Mutating a minibinder against MopA

How does a small protein grip a surface that mixes short, nonpolar side chains with long, charged ones? The site considered here, on the molybdenum-pterin-binding protein MopA, is almost entirely helical, and its alanines, valines and leucine lie among arginines, a glutamate and a histidine. A partner has to cover the nonpolar parts while leaving the polar groups suitable neighbors or access to water.

The target sequence is: MVGSGGSSRGRRLPVRSAQEAPLSAAPDTPRLHLRIELAPGRRLGPGKIALMEAIAAHGSISAAGRAMDMSYRRAWQLVEEINALFGKPLVDSKVGGRRGGGASLTPAGLVVVARYRAIERAAGDLTRQHLDALAAELPTGGPGDDGDASL

The starting binder, 92 residues long, is: EEDAAKAVKALLKDAGFSEKDVIDSPFSPDGEENEKFKKAIKMLKKLAKNPKFRKFRSMLKAIEKYGEKDPDLALILIEILLKLMLEHLESQ

Here is the predicted structure of the unmutated complex.
Amino acid sequence: MVGSGGSSRGRRLPVRSAQEAPLSAAPDTPRLHLRIELAPGRRLGPGKIALMEAIAAHGSISAAGRAMDMSYRRAWQLVEEINALFGKPLVDSKVGGRRGGGASLTPAGLVVVARYRAIERAAGDLTRQHLDALAAELPTGGPGDDGDASL
Amino acid sequence: EEDAAKAVKALLKDAGFSEKDVIDSPFSPDGEENEKFKKAIKMLKKLAKNPKFRKFRSMLKAIEKYGEKDPDLALILIEILLKLMLEHLESQ
Repeated sequence: MVGSGGSSRGRRLPVRSAQEAPLSAAPDTPRLHLRIELAPGRRLGPGKIALMEAIAAHGSISAAGRAMDMSYRRAWQLVEEINALFGKPLVDSKVGGRRGGGASLTPAGLVVVARYRAIERAAGDLTRQHLDALAAELPTGGPGDDGDASL
Repeated sequence: EEDAAKAVKALLKDAGFSEKDVIDSPFSPDGEENEKFKKAIKMLKKLAKNPKFRKFRSMLKAIEKYGEKDPDLALILIEILLKLMLEHLESQ
């Protein structure tokens, strides 16, 4: 368990040396996480997208699952849901055997990730003023545990 | 685009590329989307030659092929790839 009572996940990093800082130091809150219901029972949310990105980065479903603190069985369940969303595979789990890991995104999978991130960015940009206003109303020492990715 | 340009600069500097490579950013606002796409792919191919980014080569190849059809959407994929590469560096 990462923190006492799930309240602390570390603070927003100060802009320590924006000119020279590692990019991980950039603040990324307030932030939107979107779940999109494309049709009844066909939902696309940050958990499925993050898994697809992890598969692209790590080259296997098992490695992607570990990177997300997700069991192998749960990762495979999500891949099955992902591949059912559009009636075509978005994750190719068999072709990657030559790379020793066994998984990659199909061209359709890349498109889905790109469009989701475009929607997320556009929504965040359009709502930036409201997001900042909500954040400004937070109490000091807020409950801030961001462990729920809405898989 | 500004966040992508900053990410490109950071990756090039970390990988030891010259200032010239940083100045020729493919995310300049002054280009056609197809031209920006081609410049971004050229730059990413240089980055991917570094062994620390070997695991991203297949994704880059897929983005290059897709972007021949749709450069605008491919630029979004390039930004995603850059973010993944930066997260990889942070985990080192």

All structures and outcomes here come from computer models, and none has been checked by experiment. Each round mutates the best design so far and is compared with it.

What does I76S do in the binder's fifth helix, given that the starting design has no reliable placement on the target? It gives a predicted loss and is dropped. The variant cannot be placed reliably either, so contacts offer no explanation, though serine is generally less favorable in a helix and has less nonpolar surface.

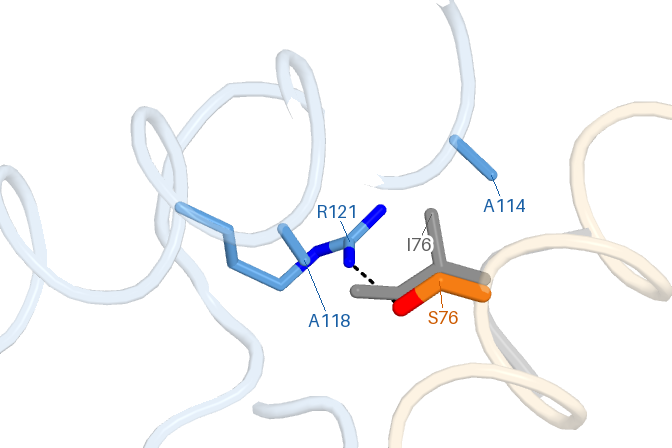
I76S near target A114, A118 and R121, with the old binder laid onto the new pose; in the close-ups the old side chain is gray, the new one orange and target residues blue. Only one of the repeated predictions is pictured each time, with dashes for its possible hydrogen bonds; a bond that most other predictions lack is treated as absent in the text.

How does S58R fare, replacing a serine in the binder's fourth helix whose partners are likewise unknown? Predicted binding is about the same. The long, positive side chain leaves the docking uncertain, and the serine stays.

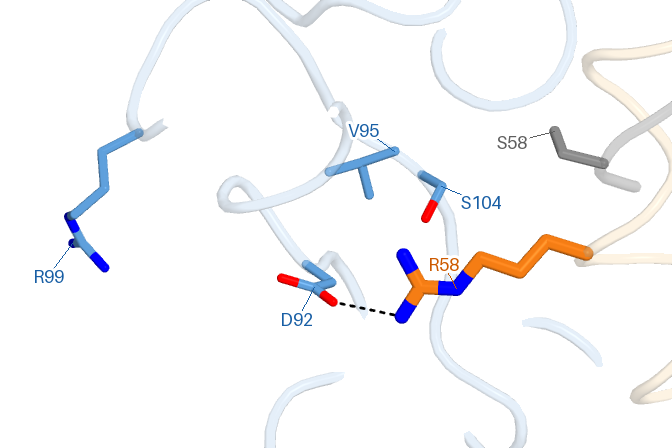
S58R with target D92, V95, R99 and S104.

What about E90Q, which neutralizes a glutamate near the binder's C-terminus, again with no dependable contacts to go on? The prediction hardly moves. No convincing arrangement emerges, and the starting design remains the best design so far.

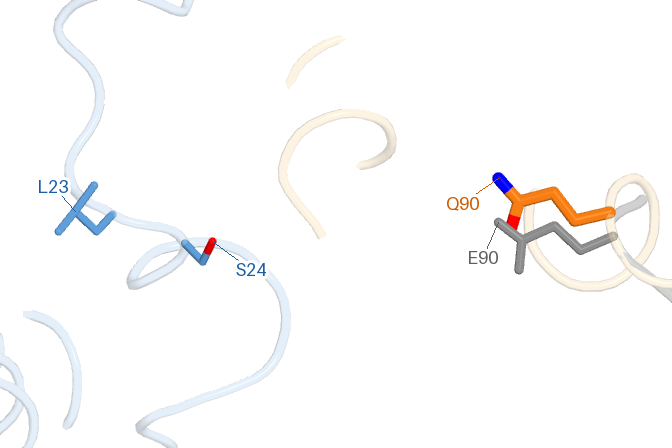
E90Q with target L23 and S24.

What happens with L84I, which swaps a fifth-helix leucine of unknown partners for its isomer? The result is a large predicted gain, and I84 is kept. The binder now has a credible position, with I84 resting against target A56 and A57. Isoleucine branches closer to the backbone than leucine, which may suit the shallow surface these alanines form.

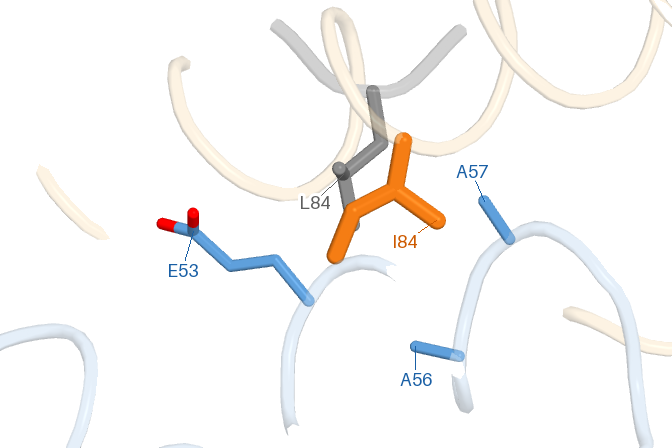
L84I with target E53, A56 and A57.

Does A48L matter, enlarging an alanine in the binder's third helix that has no lasting contact with the target? Predicted binding is essentially unchanged, and the mutation is set aside. The leucine also makes no lasting contact, so its extra bulk probably adds nothing to the interface.

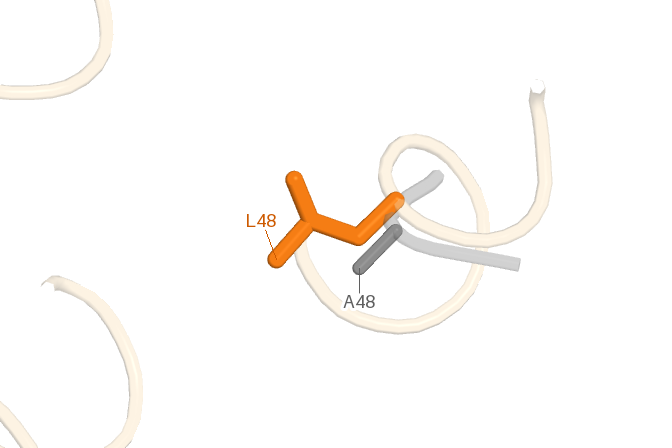
A48L, with no target residue near enough to draw.

What comes of E2K, a charge reversal at the binder's N-terminus, where the glutamate has no regular target partner? There is no appreciable predicted change, and E2 stays. The binder shifts in the model, but the lysine finds no regular partner either.

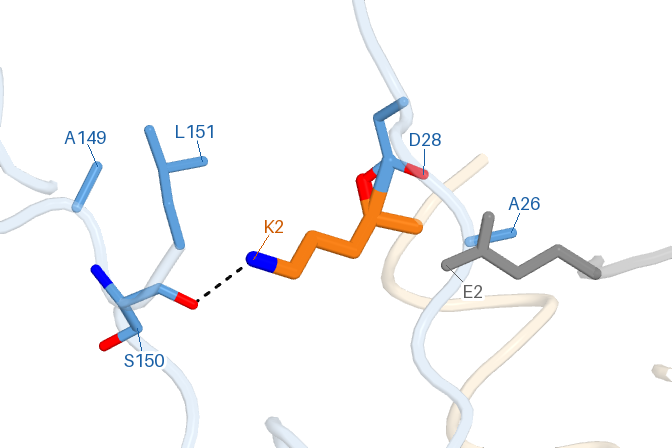
E2K with target A26, D28, A149, S150 and L151, the old binder laid onto the new pose.

How does E87V turn out, when this fifth-helix glutamate lies against target A57 and H58 and hydrogen-bonds to the histidine? The mutation is predicted to diminish binding and is discarded. Valine still meets A57 but loses H58, and the binder moves. A short hydrocarbon side chain cannot supply that hydrogen bond, which likely contributes to the loss.

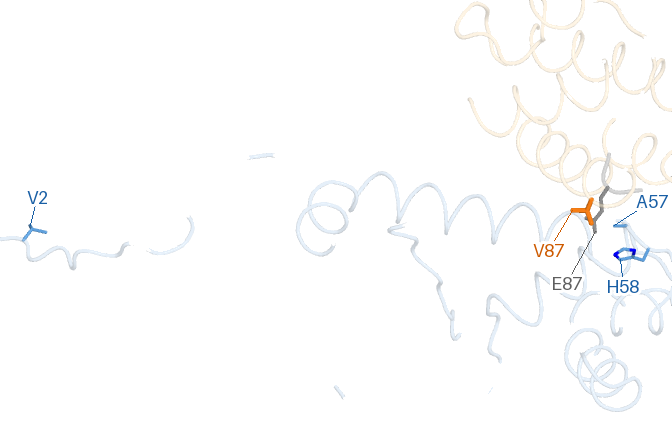
E87V with target V2, A57 and H58.

What if A62L, L73D and H88I are made together? Binder A62, in the fourth helix, touches target P107. In the fifth, L73 lies against target A114 and R115, while H88 meets target A57 and hydrogen-bonds to its backbone.

The trio brings a large predicted loss and is rejected. The binder no longer docks reliably. Aspartate may be poorly tolerated beside nonpolar A114 despite the nearby arginine, leucine may crowd P107, and isoleucine cannot make the histidine's hydrogen bond. The blame cannot be assigned to any one of them.

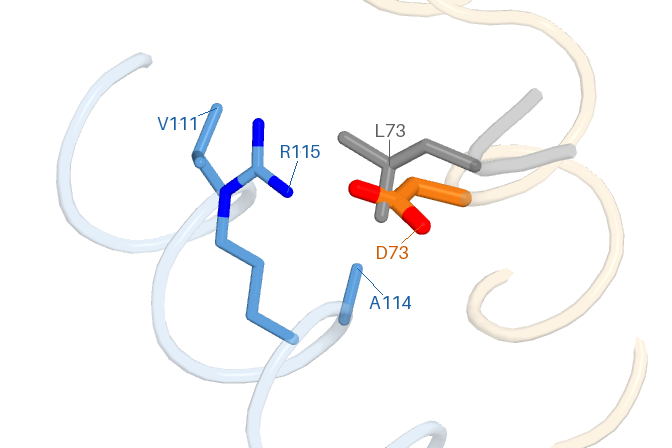
L73D with target V111, A114 and R115.

What is the effect of D3K, reversing a charge in the binder's first helix that has no persistent target contact? The prediction stays level, and D3 is retained. The lysine makes no persistent contact either. Elsewhere in this variant, binder K83 forms a salt bridge with target E53 but also approaches the positive target R117, so attraction and repulsion may partly cancel.

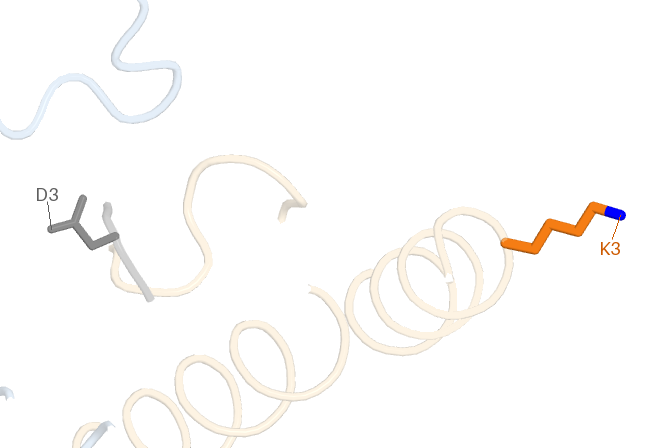
D3K, with the old binder laid onto the new pose and no target residue close enough to draw.

How does the interface respond to I80V, shortening a fifth-helix residue that sits against target V113, A114 and R117? This is predicted to boost binding, and V80 joins I84 in the best design so far. Valine keeps the same partners, while binder I84 now also reaches target E53. Removing one carbon may let the helix settle more snugly.

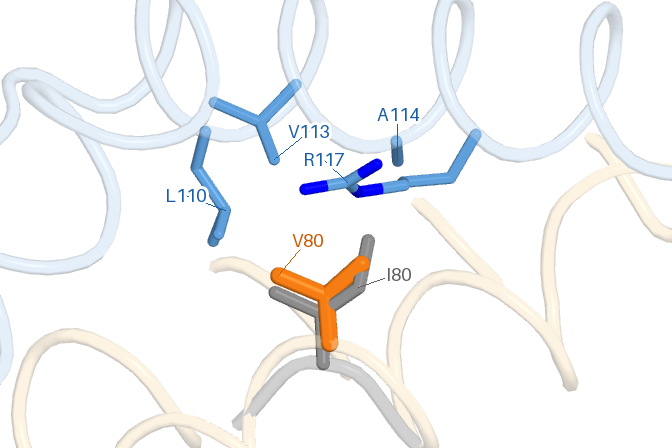
I80V with target L110, V113, A114 and R117.

What does I63V do in the binder's fourth helix, where the isoleucine leans on target L110? It yields a predicted gain and is carried forward. The valine only grazes L110, so the contacts do not explain the improvement. Possibly the smaller side chain gives its neighbors room to fit.

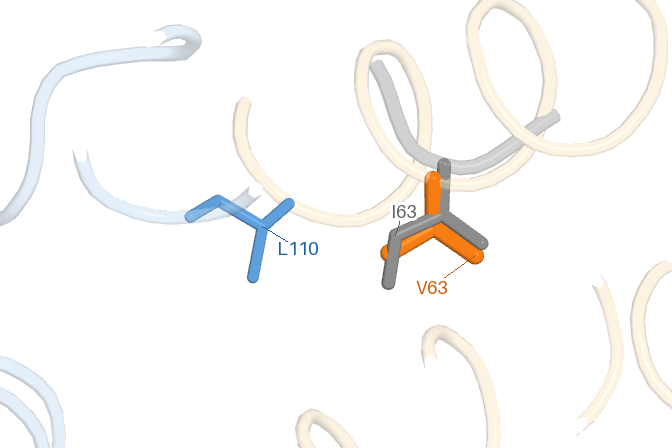
I63V with target L110.

What about D3Q, a neutral replacement for the first-helix aspartate that has no settled target partner? Predicted binding holds steady, and the mutation is not adopted. Glutamine gains no partner, and with negative, positive and neutral residues faring alike, charge here appears unimportant.

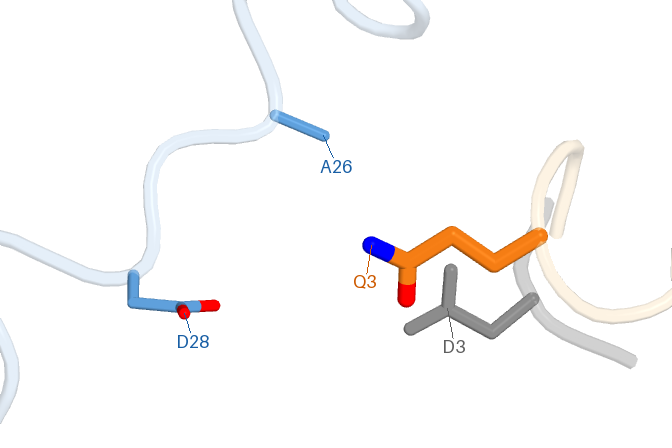
D3Q with target A26 and D28.

What follows from H88M, replacing the binder histidine that touches target A57 and hydrogen-bonds to its backbone? The predicted effect is negligible, so H88 stays. Methionine keeps the contact without the hydrogen bond. Meanwhile binder K55 bonds to the backbone of target A57, and binder Y66 meets target P107, which may compensate.

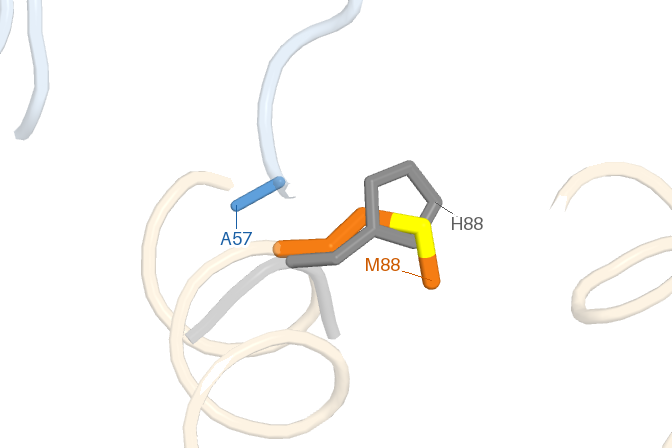
H88M with target A57, the old binder laid onto the new pose.

How do L73Y, V80W and K83R fare together in the binder's fifth helix? Beforehand, L73 touches target A114 and R115, and V80 touches target V113 and R117. K83 lies along target E53 and forms a salt bridge with it, close to the like charge of R117.

A large predicted loss follows, and none is kept. The variant has no trustworthy placement. All three side chains grow, so crowding is a plausible cause. Tryptophan is a natural suspect at a position where valine outperformed isoleucine, but it is not tested alone.

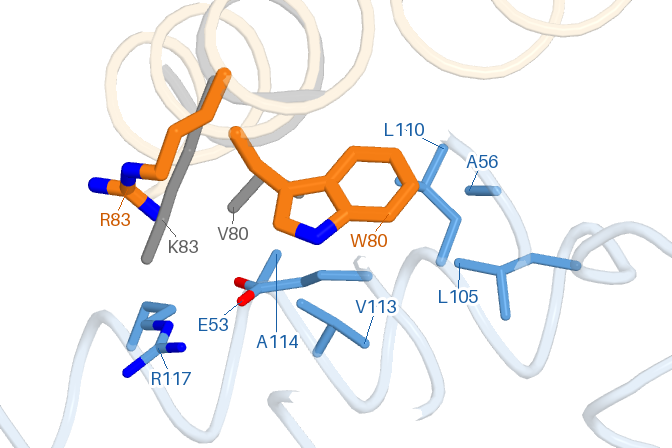
V80W and K83R with target E53, A56, L105, L110, V113, A114 and R117, the variant laid onto the earlier design's pose.

What does Y66S change, removing a ring in the binder's fourth helix that rests on target V111? Predicted binding is much as before, and the tyrosine is retained. Serine scarcely reaches V111, suggesting that this contact contributes little.

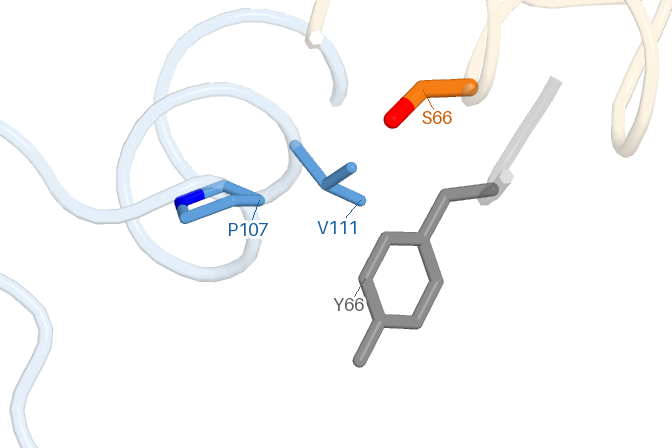
Y66S with target P107 and V111.

What happens when E19Q, E33I and A62T are combined? Binder E19 and E33, in the second and third helices, have no consistent target contacts, while A62 now only brushes target P107 and L110.

Together they are predicted to boost binding, and all three are kept. Q19 and I33 still lack consistent contacts, but T62 sits firmly against P107 and L110. Threonine may fill a small gap there. However, the other two mutations remove negative charges and could act indirectly, so the gain belongs to the set.

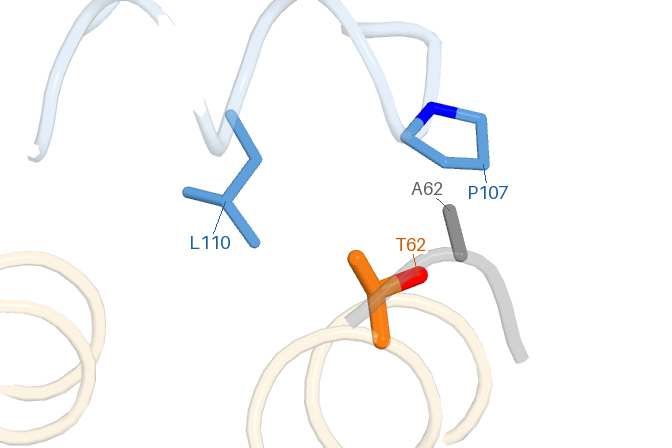
A62T with target P107 and L110.

The best design overall carries E19Q, E33I, A62T, I63V, I80V and L84I. It has a confidently modelled interface and shows a large predicted gain over the start.

Its sequence is: EEDAAKAVKALLKDAGFSQKDVIDSPFSPDGEINEKFKKAIKMLKKLAKNPKFRKFRSMLKTVEKYGEKDPDLALILIEVLLKIMLEHLESQ

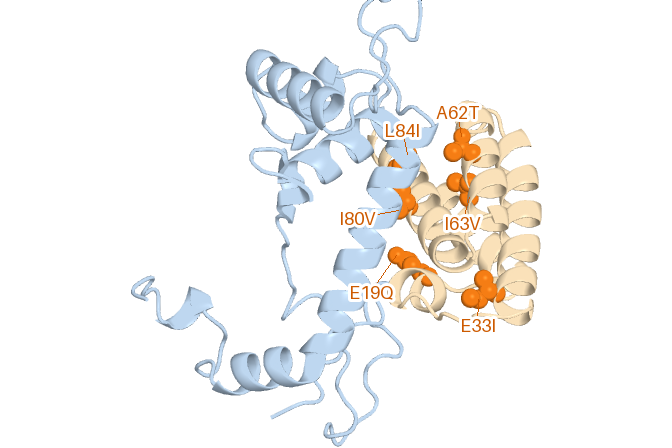
The final complex, with the target pale blue, the binder pale orange and side chains that differ from the start as orange spheres.

So what does this target want from a binder? The predictions favor a helix that lays compact nonpolar side chains across the target's alanine-rich surface. Binder I84 covers target E53, A56 and A57, and V80 meets V113, A114 and R117; isoleucine and valine, respectively, are supported there by single mutations. Binder L73, I76 and L77 gather around target A114, with I76 also reaching A118. From the neighboring helix, binder M59 touches target A56 and L110, T62 touches P107 and L110, and position 63 does better with valine than isoleucine.

Around this patch, the models favor complementary polar groups. Binder E87 hydrogen-bonds to target H58 and appears worth preserving. Binder D70, E79 and K83 form salt bridges with target R115, R121 and E53, respectively, although none is tested alone. Binder Y66 and H88 contact the target but tolerate the single replacements tried.

The predictions argue against serine at binder position 76, leucine at 84 and valine at 87. They also caution against adding charge or bulky rings within the nonpolar patch, though that evidence comes from combined mutations. Single changes at binder positions 2, 3 and 48, which lack lasting target contacts, offer no predicted benefit.